Engineer: The target is a phosphoribosyltransferase from Actinomycetes: MRGWYREITDLVLPVDCAGCGRARCTLCDECRAGLYGPGTVRRVRPDPVPPGLPPVHAAGVYEGSTRAVLLAHKERGALRLAEPLGRALAEAVRGVVGAEGRVGEGAPGAAPDPLFLVPVPSSPRSTAARGHDPLRRIALRAARELRRHGVGAQVLPVLRQRRAVADQAGLTASQRLANLAGALGVVKGAERLLTSGWVVVVDDLLTTGASVVEAARAVREAGGRVVGAAVVAVAEKTYG

The starting design is a 77-residue minibinder: MSEEEKKKRKQFAKDNAKVFLELYKNNPEEAEFYGMDDQLQYLFQLFEGDPNPGSYEPKPKTPEEKIKILEKILKEE

The predicted pose of the binder on its target:
């Protein structure tokens, strides 16, 4: 019931631009170019950099139209926005893979086959409240975009919370890292896949990096090669 | 395609099918997500030797169709 309702709702809703409010479009060319246009992707670092953070690439900064598009998709269920957000995430993934490829690979051409996008899990409570998993939807569109350009990309939503995680409101960056340490595990049986290719941890927004660090730790414990992380946006105070 | 590459693709498809079944078993709603149809189609196209796997818009599948595809992959070695 829930899935078909969203697809029908998305088809009949008004067509004001989610980024700027311009009439008669879902996302105008200007706002679209702001998400994934040339030169938007950059390597980013939170301040301070938490220990164990892999290289992170972001498609943009969490402000203006980028913020509005993310919120429209995440909170208002504007499901058609998963496509442009997925293209943005795919560009960030290409940034991660391109940087790693320069380090030692003489054979150019391609990201390793396979390439795994491993999303930071949403809490079950957040997923239930929204009725969908926004990050997974974005990641699936990113993997499709990468496959259309010859990259053997897949989303592996294989991270799960092993324990209850305390509310992070009011916590410092150091306290958030401690709160999340060891909280995630990999679904039984995923180890064989995770060891067969490169892993990019994905998230919609980079703030302190604590979730990315814990996701990377859990994937590495399962034997996966985490080559970096990709996010749609970085918070304004996070800069590389 | 070489015999070794065929075996590699089939083993990769089998390993994926096991993970996909685990995800479906624990989270039935995930099998209903649009993208799971996409990844299942990609997986099957790799298994069948498609020259351009995963480049198509996926067609929605019923839970029964998804299970049938996964069972076919797991039974063929």
């Amino acid at each position: 019931m829930r899935g078909w309702y969203r697809e029908i709702t998305d088809l009949v809703l008004p067509v004001d631009c989610a980024g700027c409010g311009r009439a008669r479009c879902t996302l105008c060319d200007e706002c679209r170019a702001g998400l994934y246009g040339p030169g938007t992707v950059r390597r980013v670092r939170p301040d301070p950099v938490p220990p164990g953070l892999p290289p992170v690439h972001a498609a943009g900064v969490y402000e203006g139209s980028t913020r509005a598009v993310l919120l429209a998709h995440k909170e208002r269920g504007a499901l058609r926005l998963a496509e442009p957000l997925g293209r943005a995430l795919a560009e960030a993934v290409r940034g991660v893979v391109g940087a790693e490829g320069r380090v030692g690979e003489g054979a150019p051409g391609a990201a390793p086959d396979p390439l795994f996008l491993v999303p930071v899990p949403s809490s079950p409570r957040s997923t239930a409240a929204r009725g969908h998993d926004p990050l997974r939807r974005i990641a699936l569109r990113a993997a499709r975009e990468l496959r259309r350009h010859g990259v053997g990309a897949q989303v592996l939503p294989v991270l799960r919370q092993r324990r209850a995680v305390a509310d992070q409101a009011g916590l410092t960056a150091s306290q958030r890292l401690a709160n999340l340490a060891g909280a995630l595990g990999v679904v039984k049986g995923a180890e064989r896949l995770l060891t067969s290719g490169w892993v990019v941890v994905v998230d919609d927004l980079l703030t302190t990096g604590a979730s990315v660090v814990e996701a990377a730790r859990a994937v590495r414990e399962a034997g996966g090669r985490v080559v970096g992380a990709a996010v749609v946006a970085v918070a304004e105070k996070t800069y590389g | 395609m070489s015999e070794e590459e065929k075996k590699k693709r089939k083993q990769f498809a089998k390993d994926n099918a096991k993970v996909f079944l685990e995800l479906y078993k624990n989270n039935p709603e995930e099998a209903e997500f649009y993208g799971m149809d996409d990844q299942l189609q990609y997986l099957f196209q790799l298994f069948e030797g498609d020259p351009n796997p995963g480049s198509y818009e996926p067609k929605p599948k019923t839970p029964e169709e998804k299970i049938k595809i996964l069972e076919k992959i797991l039974k063929e070695e």

How does it sit?

Analyst: The binder's first helix lays F12, N16, V19 and L23 across a largely nonpolar target patch formed by P114, F116, P157, V187 and L193. Its second and third helices bring E30 and D38 to the target's arginines, and its Q39 hydrogen-bonds to a target strand. All structures and outcomes here are computed, not measured.

Engineer: Binder L23, in the first helix, rests on target P157 and V187. Evaluate L23→I against the starting design, our reference.

Analyst: It probably outperforms the reference by a wide margin, and replaces it. I23 keeps only the V187 contact, so the contacts don't explain the gain. Isoleucine's branching near the backbone may simply fit better.

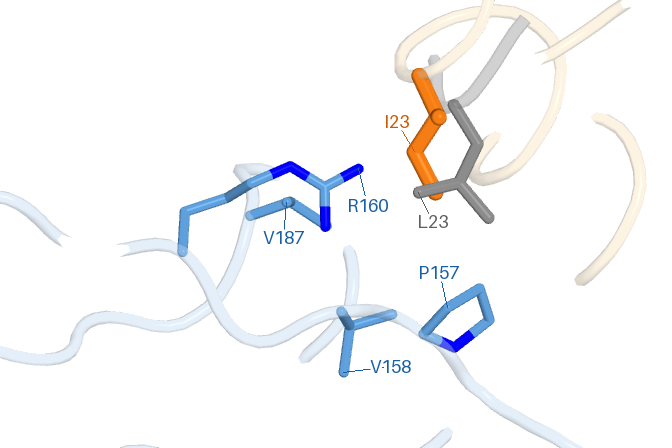
L23→I near target P157, R160 and V187, with the old side chain gray, the new one orange and target residues blue. Throughout, dashed lines are the polar contacts of just the one model drawn; the text goes by what most predictions agree on, which may be fewer bonds.

Engineer: D38, in the binder's third helix, forms salt bridges with target R144 and R147. What does D38→V do to binding?

Analyst: It sharply weakens predicted binding, and no reliable pose emerges. Valine cannot pair with arginine, so the lost charge is the likely cause.

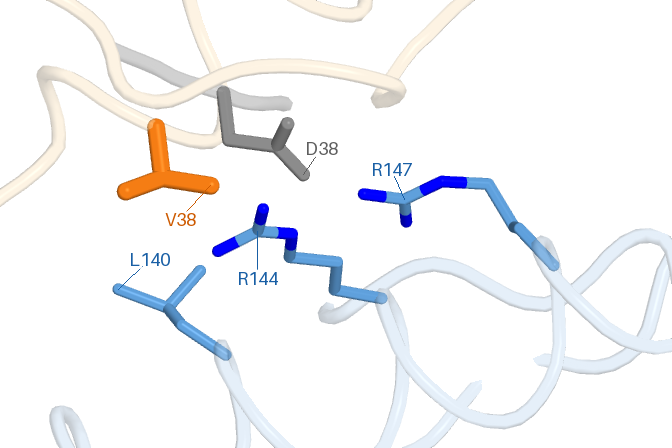
D38→V with target L140, R144 and R147.

Engineer: In the first helix, Q11 grazes target R192, while N16 hydrogen-bonds to target Q154 and touches L193. Explain how Q11→Y with N16→E changes binding.

Analyst: The pair severely erodes modelled binding, leaving the binder's placement uncertain. A charge beside nonpolar L193 may be costly, but neither edit can be singled out.

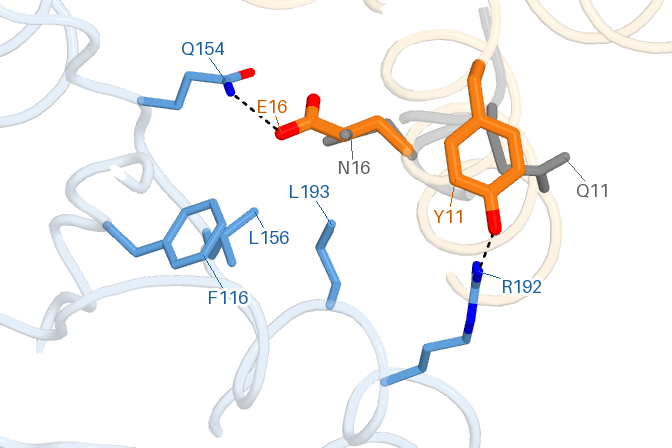
Q11→Y and N16→E with target Q154, R192 and L193.

Engineer: Binder D15 has a salt bridge to target R192, and neighboring N16 has its bond to Q154. Does D15→N with N16→H give better affinity?

Analyst: No, predicted affinity is poorer. N15 touches R192 without the charge pairing, and H16 lies against target Q154, L156 and L193 without the hydrogen bond. Either loss could matter.

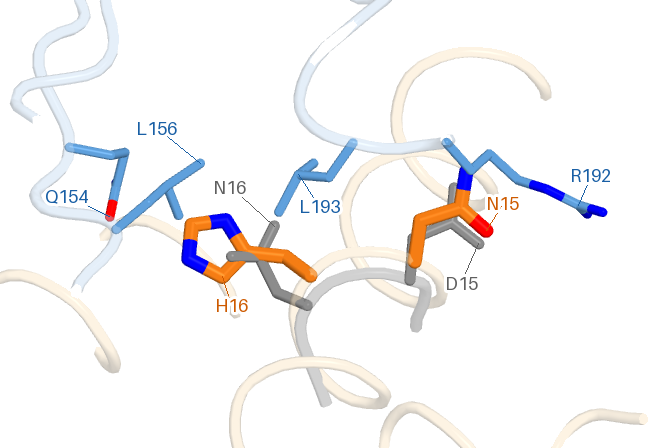
D15→N and N16→H with target Q154, L156, R192 and L193.

Engineer: Evaluate D15→N alone, again replacing the acid that pairs with R192.

Analyst: It probably falls far below the reference. N15 has no lasting contact and the binder shifts, suggesting the salt bridge anchors this helix. H16 may have cushioned that loss in the previous variant.

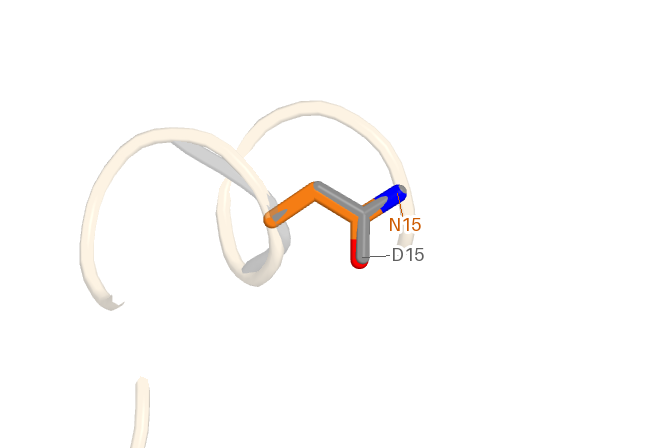
D15→N, with the earlier binder overlaid on the variant's pose.

Engineer: Binder I23 sits against target V187. What does I23→A do?

Analyst: It greatly weakens computed binding. A23 loses contact, the pose moves, and binder F12, D15 and V19 each give up a contact. A methyl group seems too short to seat this end of the helix.

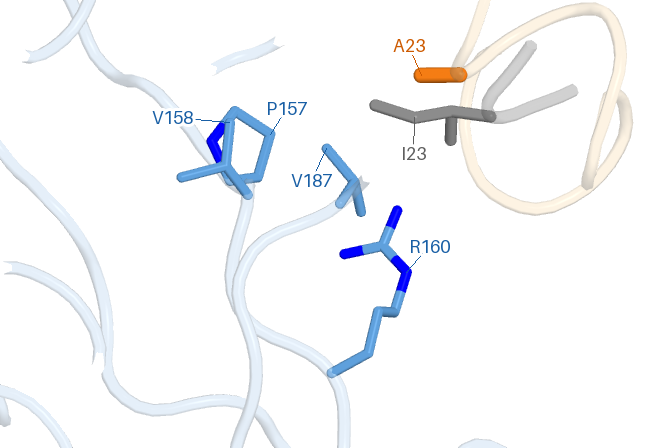
I23→A with target P157, R160 and V187.

Engineer: G35, in a binder loop, just brushes target L140. Explain the effect of G35→F.

Analyst: It erodes predicted binding heavily. F35 finds no consistent partner, and binder F20 comes off target L156 and P157. The loop may need glycine's small size or backbone freedom.

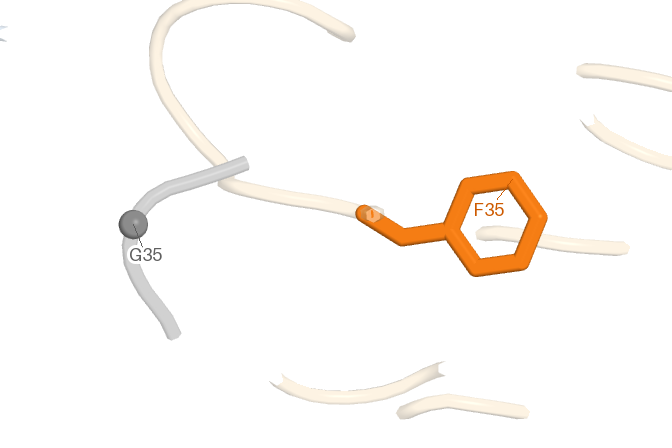
G35→F, with the earlier binder overlaid on the variant's pose.

Engineer: Binder F12 lies against target P114, F116, Q154 and L193, while loop residue G54 makes no stable contact. Does F12→L with G54→Y improve affinity?

Analyst: Yes, predicted affinity is better, and this variant becomes the reference, with I23 retained. The pose shifts: L12 keeps P114 and F116, Y54 reaches target R147 and G150, and binder R9 pairs with target D113. Leucine may settle more easily, or tyrosine may add useful surface, but the credit can't be divided.

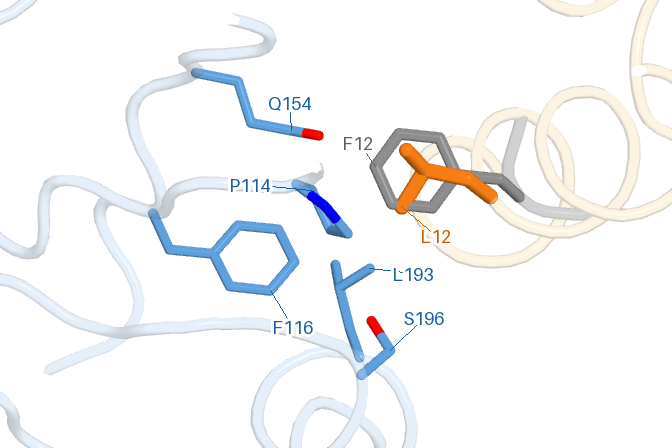
F12→L with target P114, F116, Q154 and L193.

Engineer: In this pose, binder I23 only skims target P157, R160 and V187. Evaluate I23→Y.

Analyst: It probably underperforms the reference. Y23 hydrogen-bonds to target R136 and leans on R160, but binder V19 leaves target L193. With leucine and alanine also trailing isoleucine, shape appears to matter more here than size.

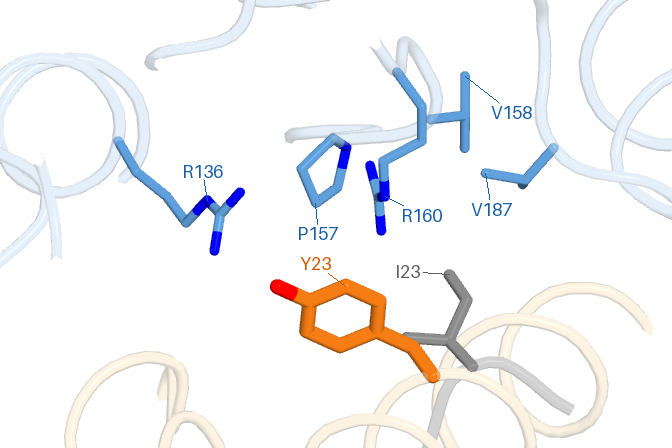
I23→Y with target R136, P157, R160 and V187.

Engineer: Q39, in the third helix, touches target L140, Q154 and V155, and hydrogen-bonds to the V155 backbone. What does Q39→E do?

Analyst: Nothing notable; modelled binding holds steady, so Q39 stays. Glutamate keeps those contacts, presumably through its similar shape. It adds a salt bridge to target R147, with no net benefit.

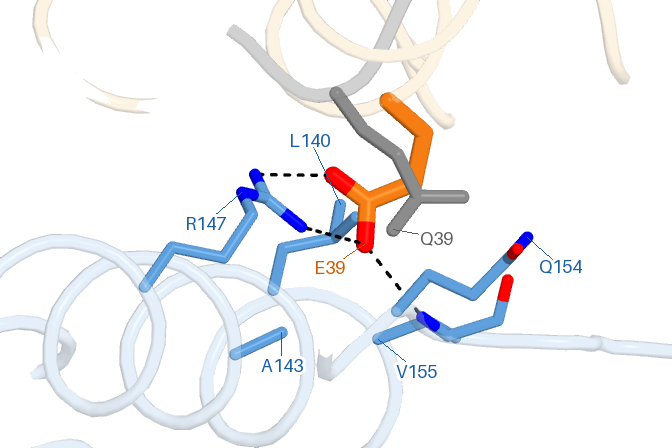
Q39→E with target L140, R147, Q154 and V155.

Engineer: F20, in the first helix, covers target L156 and P157, and binder Y54 meets target R147 and G150. Explain how F20→R with Y54→W changes binding.

Analyst: Together they greatly erode predicted binding. R20 trades its nonpolar contacts for a hydrogen bond to the target's V155 backbone, and W54 keeps only R147. Putting a charge on a greasy patch is a plausible cause, though neither edit appears alone.

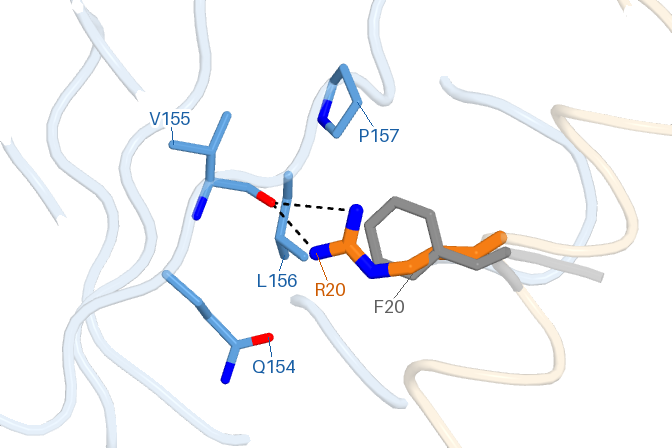
F20→R with target Q154, V155, L156 and P157.

Engineer: Back to binder Q39 and its bond to the V155 backbone. Does Q39→F give better affinity?

Analyst: No, expected affinity is far poorer, with no dependable pose. Glutamine and glutamate are both slender and able to hydrogen-bond, whereas the ring cannot make that bond and probably crowds the strand.

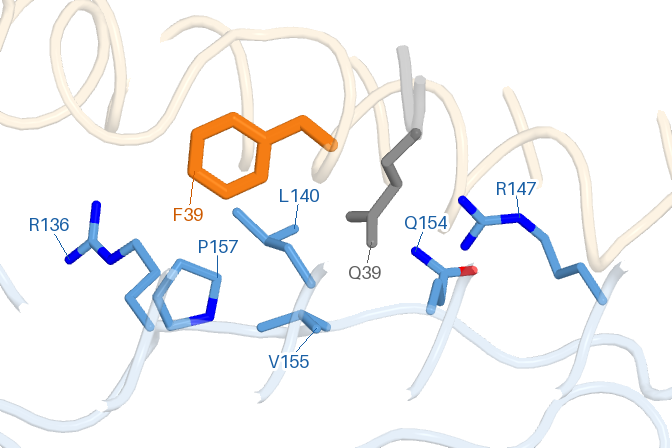
Q39→F overlaid on the reference pose, with target L140, R147, Q154 and V155.

Engineer: Binder Y54 lies on target R147 and G150. Evaluate Y54→F.

Analyst: It probably matches the reference, which keeps Y54. F54 has no persistent target contact, suggesting the tyrosine's contacts contribute little.

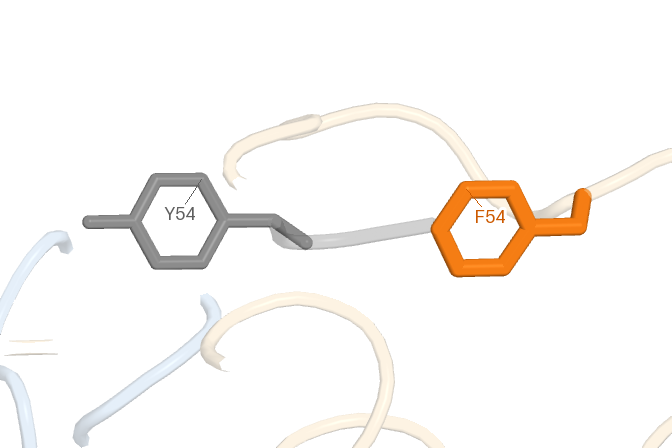
Y54→F, with the earlier binder overlaid on the variant's pose.

Engineer: K8, early in the first helix, hydrogen-bonds to the backbone of target D113. What does K8→F do?

Analyst: Predicted binding is about unchanged, and K8 stays. F8 rests on target P114 instead, while several salt bridges rearrange. This edge position seems to accept either kind of contact.

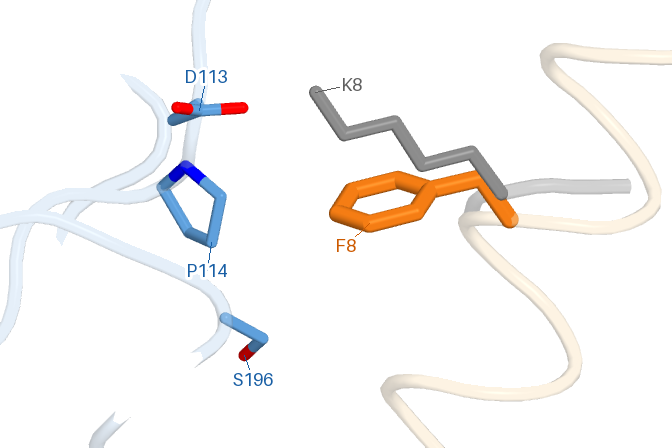
K8→F with target D113, P114 and S196.

Engineer: Binder N16 still bonds to target Q154 and touches L193. Explain the effect of N16→I.

Analyst: It erodes computed binding. I16 keeps L193 but cannot make the hydrogen bond, and binder D15 loses its packing against target R192. Every variant replacing N16 fares worse, consistent with a need for its small amide.

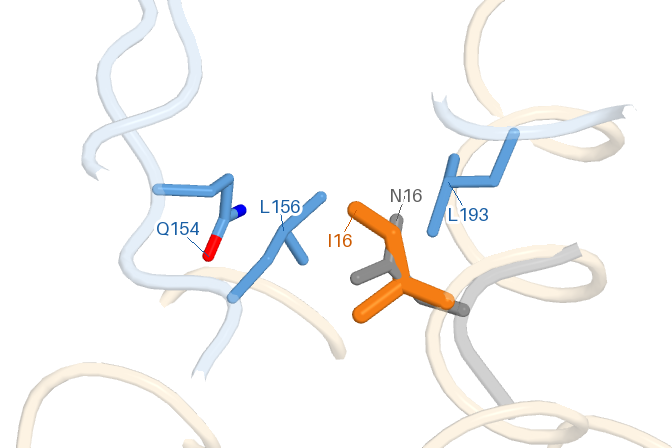
N16→I with target Q154, L156 and L193.

Engineer: F33, in a binder loop, lies against target R136. Does F33→D give better affinity?

Analyst: Yes, predicted affinity is better, making this the new reference. D33 forms a salt bridge with R136, and binder E30 now packs against that arginine too. An opposite charge apparently suits it better than a ring does.

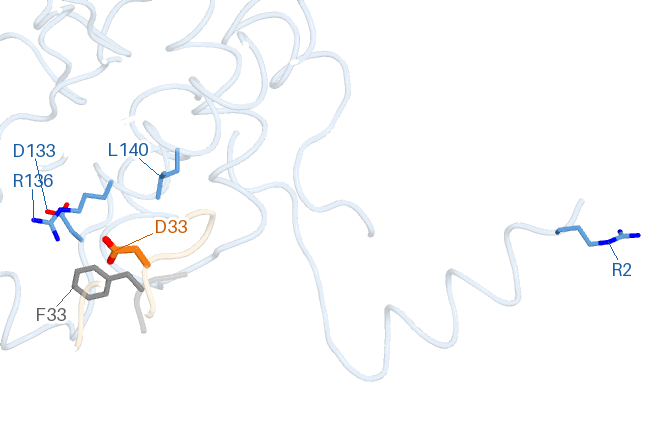
F33→D with target D133, R136 and L140.

Engineer: Which design comes out best overall?

Analyst: That one, carrying L23→I, F12→L, G54→Y and F33→D. It has a confidently modelled interface and is predicted to bind far better than the start.

Its sequence is: MSEEEKKKRKQLAKDNAKVFLEIYKNNPEEAEDYGMDDQLQYLFQLFEGDPNPYSYEPKPKTPEEKIKILEKILKEE

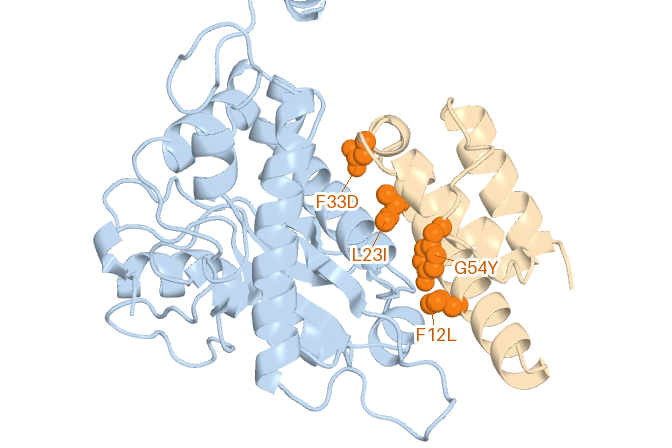
The final complex, with the target pale blue, the binder pale orange and side chains that differ from the start as orange spheres.

Engineer: So what does this target want from a binder?

Analyst: The predictions favor a well-fitted nonpolar face supported by acids. On the binder's first helix, that means L12 against target P114 and F116, V19 against A190 and L193, F20 against L156 and P157, and especially isoleucine at 23 against V187.

The target's arginines favor acidic partners: binder D15 for R192, E30 and D33 for R136, and D38 for R141 and R144. The target's strand favors asparagine at binder position 16 for Q154, and glutamine or glutamate at 39 for the V155 backbone. Binder positions 8 and 54 look more forgiving.

The predictions argue against removing the charge at 15 or 38, shrinking or enlarging I23, making 16 nonpolar, and putting a bulky ring at 35 or 39. Less certainly, they also disfavor a charge at 20.